Q: The target is a STAS/SEC14 domain-containing protein from Flammeovirga: MKYSEKYKSDFQKIEWDDSSKILKTTWNTPINISEELYRNEVLQYLRVTEEMAPKLLLVDAIRAYYNVRPDTQDWINERSVILNKKIGLQKMAFIVSSDIFSQMSFEKILDKTTSEIDLFKLQYFDDEHNATDWLINSLD

The starting binder is a nanobody: QLQLVESGGGLVQAGGSLRLSCTASGSARLMGWFRQGPGKEREFVAVISVSSGKIYYVDSVKGRFTISRDNAKNTLYLQMNSLKSEDTAVYYCAAITGYLNPQEYWGKGTRVTVSS

A model of the two together, with the target as the first chain:
């Protein structure tokens, strides 16, 4: 993987690997980040993701500590559904801490049963290497 | 924090039907039902994707249970037909809220008792 930077702030880095066509976003959001700053980072994520129109998206959420408010979650979901459909997203991999990964009951069951419960395949990992391998392993 | 409130549980005879409801205080990416029978571990029952409408069931309820959602009301339903005594459980509504900040939320549950 040879990522080039597309966006960087104190709270997020967005990178592109031209060979694999993976867009990687790395979040570093402290618990006390203001709602205004967080929403601005989401807007930058949406802008870059629309511009690059990746089919493969890697989200490193290991340091995403901000507890997103319900109204902000609604705001993100509305925009994410529209964007993911517009760009034709195929796979999204999330990297989460091993503690969070072990606690996720809902998504583990989906991992066993179907690749397309959403409009695209989504899976959780506690390791970037495994996440990347899954993204580039085309069973489509 | 997303709030999930279940209703519709009760006592029903084997072969009967019940409809469970779950009202959510906001939107989610995935919504579903889990259940915990007496002395058993919590188990998956059914899930629906809010955006795609795609559905998955555990094998033991296929053909008997139907999950659905009213988008305008943020309400999830579970229609349970041909109920069996082994369906006796507390039924929990659950949701995954985000694409960027995935968190699981759970309701307090609604009790379903299937008498023979």
């Amino acid at each position: 993987m040879k990522y080039s930077e597309k966006y960087k702030s104190d709270f997020q880095k967005i990178e592109w690997d031209d060979s694999s066509k993976i867009l990687k976003t790395t979040w570093n959001t402290p618990i006390n980040i203001s709602e205004e700053l967080y929403r601005n980072e989401v807007l930058q994520y949406l802008r870059v993701t629309e511009e690059m129109a990746p089919k493969l998206l890697l989200v490193d959420a290991i340091r995403a500590y901000y507890n997103v408010r319900p109204d902000t979650q609604d705001w993100i979901n509305e925009r994410s559904v529209i964007l993911n459909k517009k760009i034709g997203l195929q796979k999204m991999a999330f990297i989460v801490s091993s503690d969070i990964f072990s606690q996720m009951s809902f998504e583990k069951i989906l991992d066993k049963t179907t690749s397309e419960i959403d409009l695209f395949k989504l899976q959780y990992f506690d390791d970037e290497h495994n996440a990347t391998d899954w993204l580039i392993n085309s069973l489509d | 924090q997303l709030q999930l409130v279940e209703s519709g549980g009760g006592l029903v005879q084997a072969g009967g039907s019940l409809r469970l409801s779950c009202t959510a205080s906001g939107s989610a990416r995935l919504m579903g039902w889990f259940r915990q029978g007496p002395g058993k571990e919590r188990e998956f029952v059914a899930v629906i994707s809010v955006s795609s409408g795609k559905i998955y069931y555990v094998d033991s309820v296929k053909g008997r249970f139907t999950i659905s959602r009213d988008n305008a009301k943020n309400t999830l339903y579970l229609q349970m037909n041909s109920l069996k005594s082994e369906d006796t459980a507390v039924y929990y509504c659950a949701a995954i809220t985000g694409y960027l900040n995935p968190q699981e939320y759970w309701g307090k549950g609604t009790r379903v008792t299937v008498s023979s």

How does it sit?

A: Binder Leu30, Phe34, Val47 and Ile96 gather around target Phe106. Binder Leu100 lies against target Trp27, Val42, Tyr45 and Ile76, while binder Arg29 forms salt bridges with target Glu107 and Asp118. Numbering is sequential along each chain, following no antibody scheme. All structures and outcomes here are computed, not measured, and may be mistaken.

Q: Does Lys54Ser bind better or worse than the start?

A: About the same, by prediction, so the start remains the running best. Lysine hydrogen-bonds to the backbone of target Glu116 and touches Ile117. Serine cannot be placed reliably, but those lysine contacts seem dispensable.

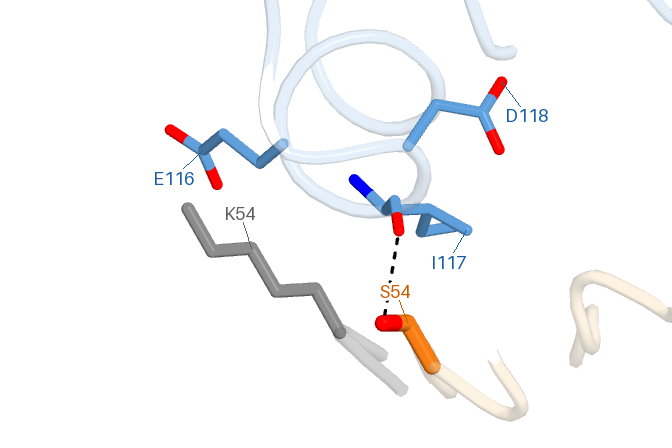
Lys54Ser beside target Glu116 and Ile117, with the old side chain gray, the new one orange and target residues blue. In every panel, a dashed line is a polar contact in that particular model; a bond that most other predictions lack is treated as absent in the text.

Q: Would you expect Val47Tyr to destabilise the complex?

A: Yes, it is predicted to. Valine nestles against target Phe106, Leu110 and Ile117. Tyrosine's position is uncertain, but it may be too bulky for this hydrophobic patch.

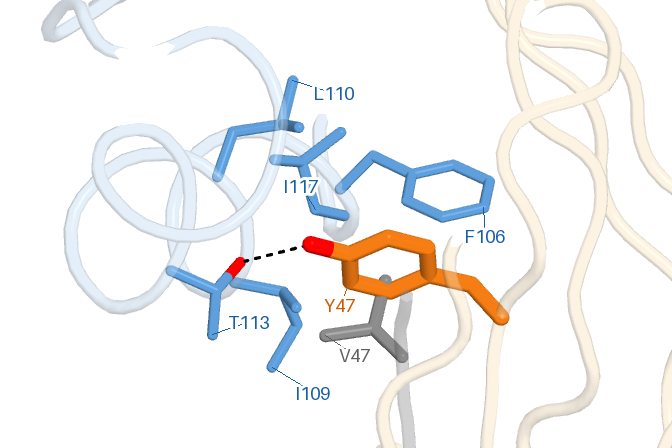
Val47Tyr with target Phe106, Leu110 and Ile117.

Q: What would Ser27Tyr do to binding strength?

A: Probably nothing, as modelled, so serine stays. Tyrosine keeps the backbone hydrogen bond to target Asp74 but trades side-chain bonds to Asp74 and Asn77 for packing against Asp74, perhaps an even exchange.

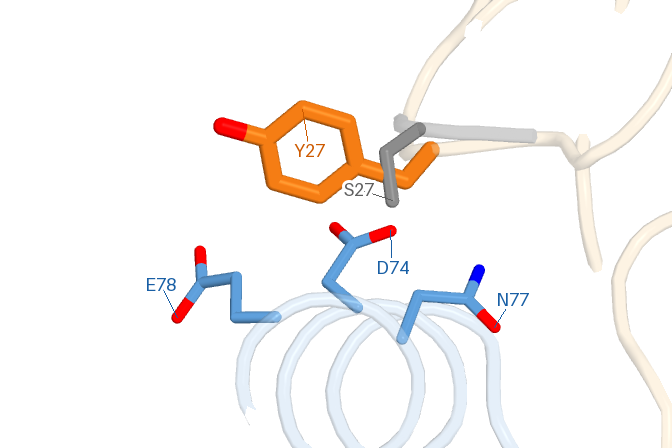
Ser27Tyr near target Asp74 and Asn77.

Q: Is Arg29Thr/Ile55Leu better or worse than the running best?

A: Worse; predicted binding drops. Threonine cannot reproduce arginine's salt bridges to target Glu107 and Asp118, whereas binder Ile55 has no steady contact to lose. That suggests the lost charge matters, though the edits come together and neither new residue is placed confidently.

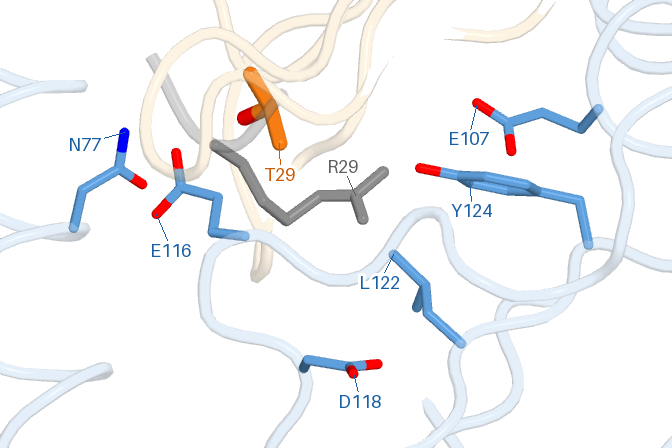
Arg29Thr with target Glu107, Asp118 and Tyr124.

Q: Would Ser52Thr/Gln103Arg destabilise the complex?

A: No, it is predicted to stabilise it, and this mutant becomes the running best. Threonine keeps serine's contacts with target Leu119 and the Ile117 backbone, and adds packing against Asp118. Arginine swaps glutamine's hydrogen bond to target Asn67 for one to the Ala64 backbone. Either the extra methyl or the longer reach could help.

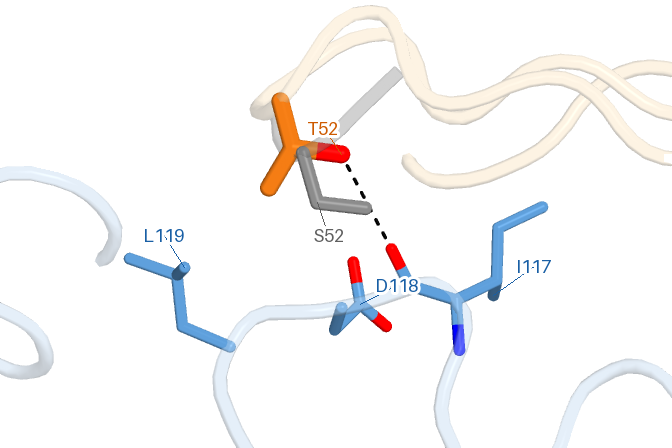
Ser52Thr beside target Ile117, Asp118 and Leu119.

Q: What do you expect from Asn101Ile/Glu104Val?

A: Much weaker predicted binding. Asparagine hydrogen-bonds to the target backbone at Ala64 and Tyr66, and glutamate at Ser105 and Phe106. The replacements have no clear placement, and neither side chain can make such bonds, which may explain the drop.

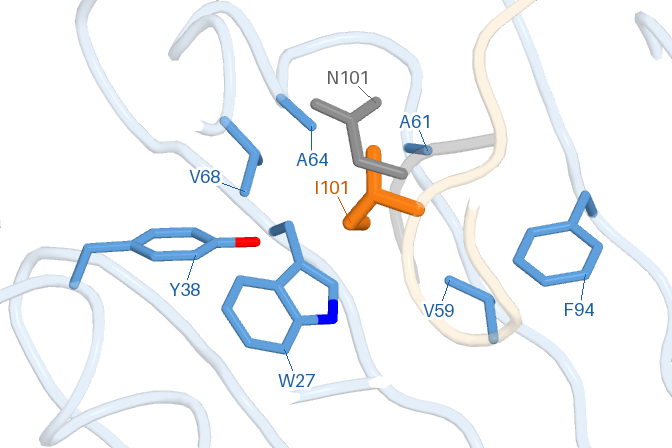
Asn101Ile with target Tyr38, Ala64 and Val68.

Q: Would Ser51Lys/Tyr99Trp be a better one to order?

A: No, computed binding falls. Lysine exchanges serine's hydrogen bond to target Asp118 for a salt bridge with Glu78. Tryptophan keeps most of tyrosine's packing, losing target Val81 and gaining Asp118. These contacts do not clearly explain the decline.

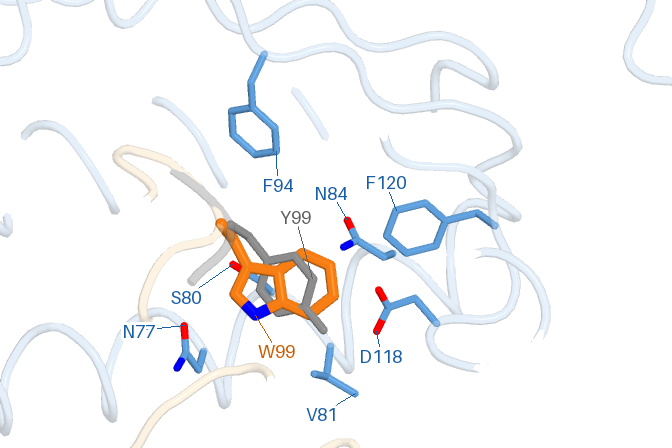
Tyr99Trp among target Asn77, Ser80, Val81 and Phe120.

Q: Is Asn101Gly/Glu104Asp likely to destabilise the complex?

A: Yes, severely, according to the prediction. Neither new residue has a dependable position. Glycine removes the amide that bonds to target Ala64 and Tyr66, while aspartate keeps glutamate's charge but may fall short of target Ser105 and Phe106. Their effects cannot be separated.

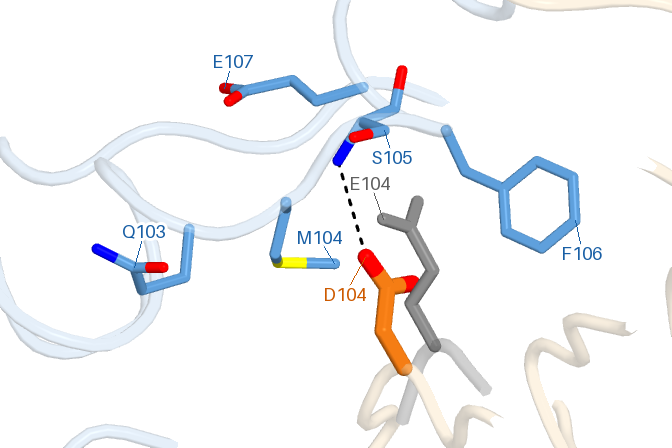
Glu104Asp near target Met104, Ser105 and Phe106.

Q: How would Val47Trp/Asn101Tyr affect binding?

A: It is expected to weaken it greatly. Large rings replace the valine against target Phe106 and Leu110 and the asparagine bonded to target Ala64 and Tyr66. Crowding is plausible at either site, though where the rings sit is unclear.

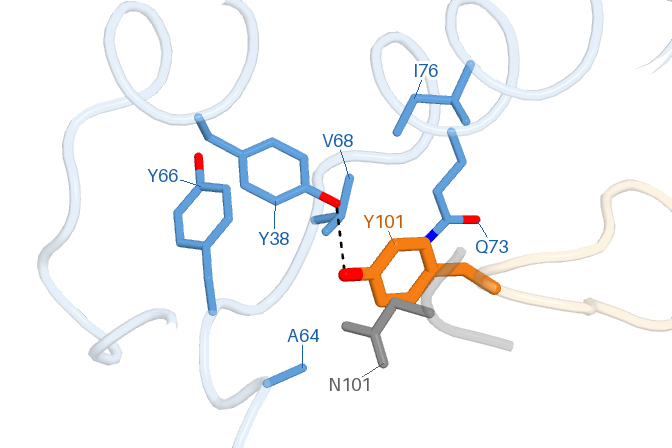
Asn101Tyr with target Ala64, Tyr66 and Val68.

Q: Does Ile96Glu/Glu104Ile bind better or worse?

A: Better; predicted binding improves, making this the running best. Binder Glu96 retains packing against target Phe106 and Tyr124, reaches Met104 and hydrogen-bonds to Tyr124, despite the like charge of target Glu107 nearby. Binder Ile104 gives up glutamate's bonds to the target backbone and rests against target Gln103 and Met104. Neither edit earns the credit alone, but those backbone bonds appear expendable in this pairing.

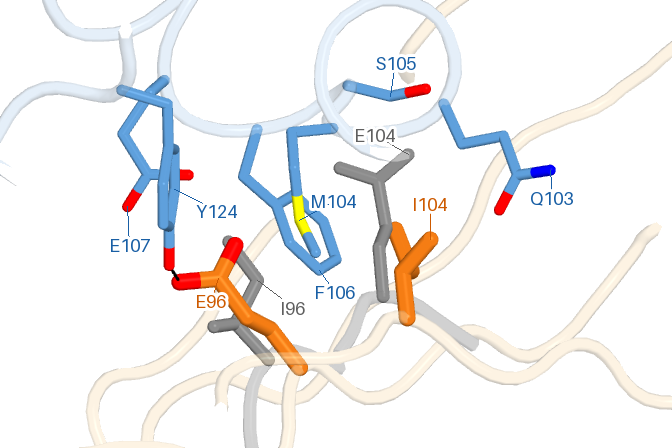
Ile96Glu/Glu104Ile among target Gln103, Met104, Phe106, Glu107 and Tyr124.

Q: Would Ser27His make the complex less stable?

A: Yes, in the prediction. Histidine preserves serine's hydrogen bonds to target Asp74 and adds packing there, so the local contacts offer no explanation. Elsewhere, binder Asn101 loses its bond to target Ala64, which might contribute.

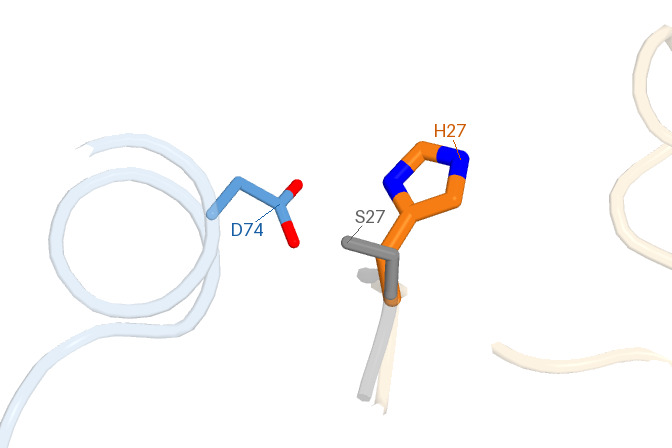
Ser27His beside target Asp74.

Q: What, if anything, would Glu96Arg do?

A: It is predicted to weaken binding sharply. Glutamate fits among target Met104, Phe106 and Tyr124. Arginine might seem a natural partner for target Glu107, but it finds no reliable position and may be too long for the space.

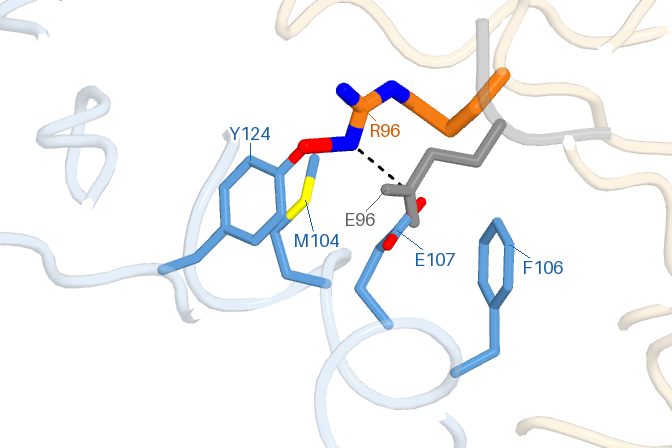
Glu96Arg with target Met104, Phe106, Glu107 and Tyr124.

Q: How does Tyr99His compare with the running best?

A: Worse; modelled binding drops. Histidine still touches target Asn77 and Ser80, but loses tyrosine's packing against Val81, Met92 and Phe120 and its backbone bond to Gln73. The smaller, more polar ring probably covers this surface less well.

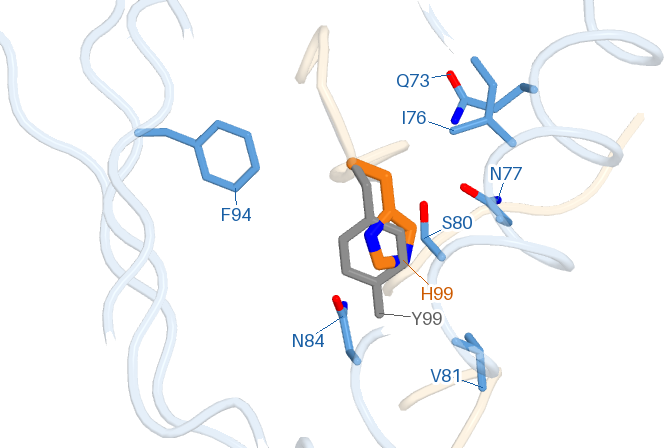
Tyr99His near target Gln73, Asn77, Ser80 and Val81.

Q: Do you expect Lys54Phe to destabilise the complex?

A: No, the computed complex is more stable, and this mutant becomes the running best. Phenylalanine gives up lysine's hydrogen bond to the target Glu116 backbone, but spreads its packing from Ile117 to Thr113 and Glu116. Since serine makes no apparent difference here, the gain plausibly comes from the ring more than from removing the charge.

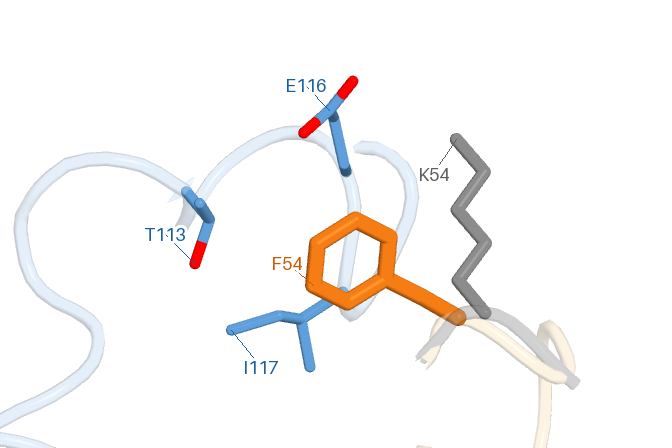
Lys54Phe beside target Thr113, Glu116 and Ile117.

Q: What would Pro102Ala do to binding strength?

A: Lower it a great deal, by prediction. Alanine touches target Phe94 and Tyr124 as proline does, so those contacts do not explain it. Proline may hold the loop in shape: among other shifts, neighbouring binder Asn101 loses its bond to target Tyr66.

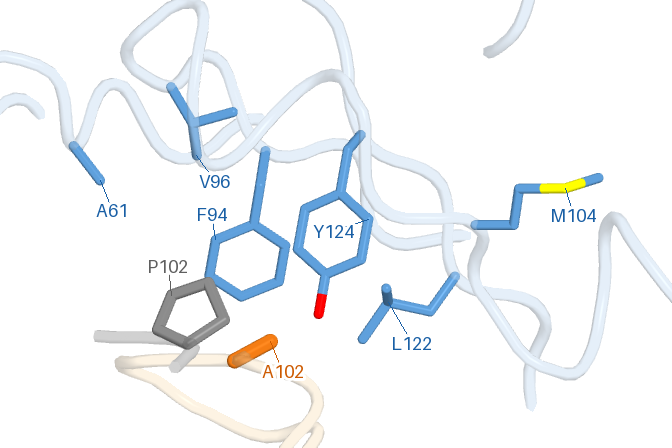
Pro102Ala with target Phe94 and Tyr124.

Q: Is Ala95Ser/Arg103Leu better or worse?

A: Far worse in predicted binding. Alanine only grazes target Phe106, whereas arginine bonds to the target Ala64 backbone and lies against target Ile100. Neither replacement holds a steady contact, and binder Thr52 loses its packing against target Asp118 and Leu119. Losing arginine seems the likelier cause, but no mutant isolates it.

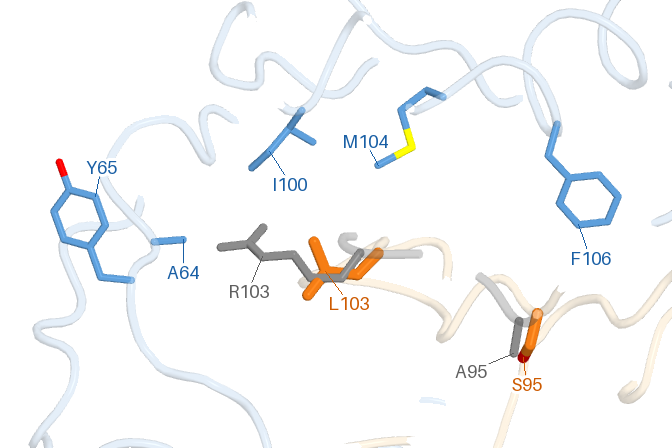
Ala95Ser/Arg103Leu near target Ala64, Ile100 and Phe106.

Q: Would Arg29Glu/Asn101Arg destabilise the complex?

A: Yes, a large loss of stability is predicted. Glutamate puts a negative charge where arginine pairs with target Glu107 and Asp118, and a long arginine replaces the compact asparagine bonded to target Ala64 and Tyr66. Repulsion and crowding are both plausible, though neither residue can be placed with confidence.

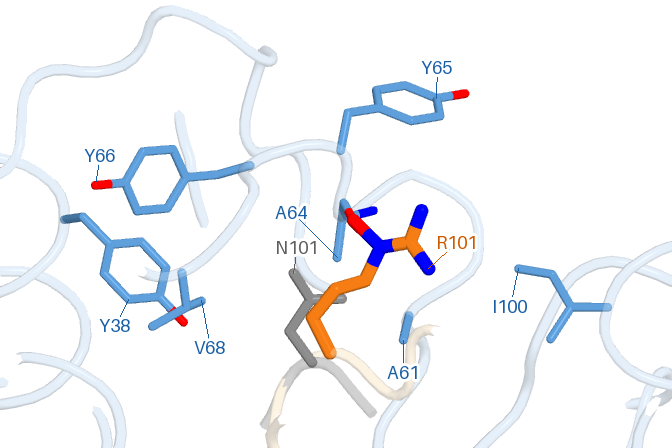
Asn101Arg with target Ala64, Tyr66 and Val68.

Q: Which design ranks best overall?

A: The one carrying Ser52Thr/Lys54Phe/Ile96Glu/Gln103Arg/Glu104Ile: QLQLVESGGGLVQAGGSLRLSCTASGSARLMGWFRQGPGKEREFVAVISVSTGFIYYVDSVKGRFTISRDNAKNTLYLQMNSLKSEDTAVYYCAAETGYLNPRIYWGKGTRVTVSS

It is predicted to bind far better than the start, with moderate confidence in its modelled interface.

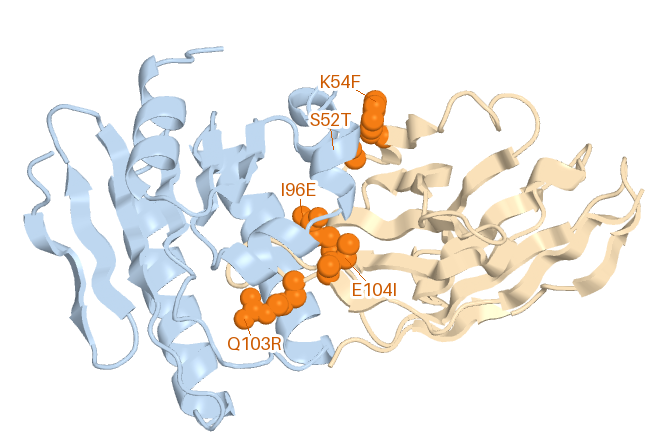
The final complex, target pale blue and binder pale orange, with side chains that differ from the start as orange spheres.

Q: What does this target want from a binder?

A: The predictions favor hydrophobic cover from target Phe106 to Ile117, with compact Val47 and aromatic Phe54 on the binder. They also favor binder Arg29 facing target Glu107 and Asp118, although it is only ever replaced alongside another edit.

In the binder's long loop, Tyr99 against the target helix and rigid Pro102 are preferred, while Leu100 occupies a hydrophobic patch but is never varied. Binder Asn101 seems suited to bonding with the target backbone: every mutant replacing it fares far worse, though each carries a second edit. Binder Thr52 with Arg103, and Glu96 with Ile104, are supported as pairs.

The predictions argue against large rings at binder position 47, histidine at 27 or 99, arginine at 96 and alanine at 102.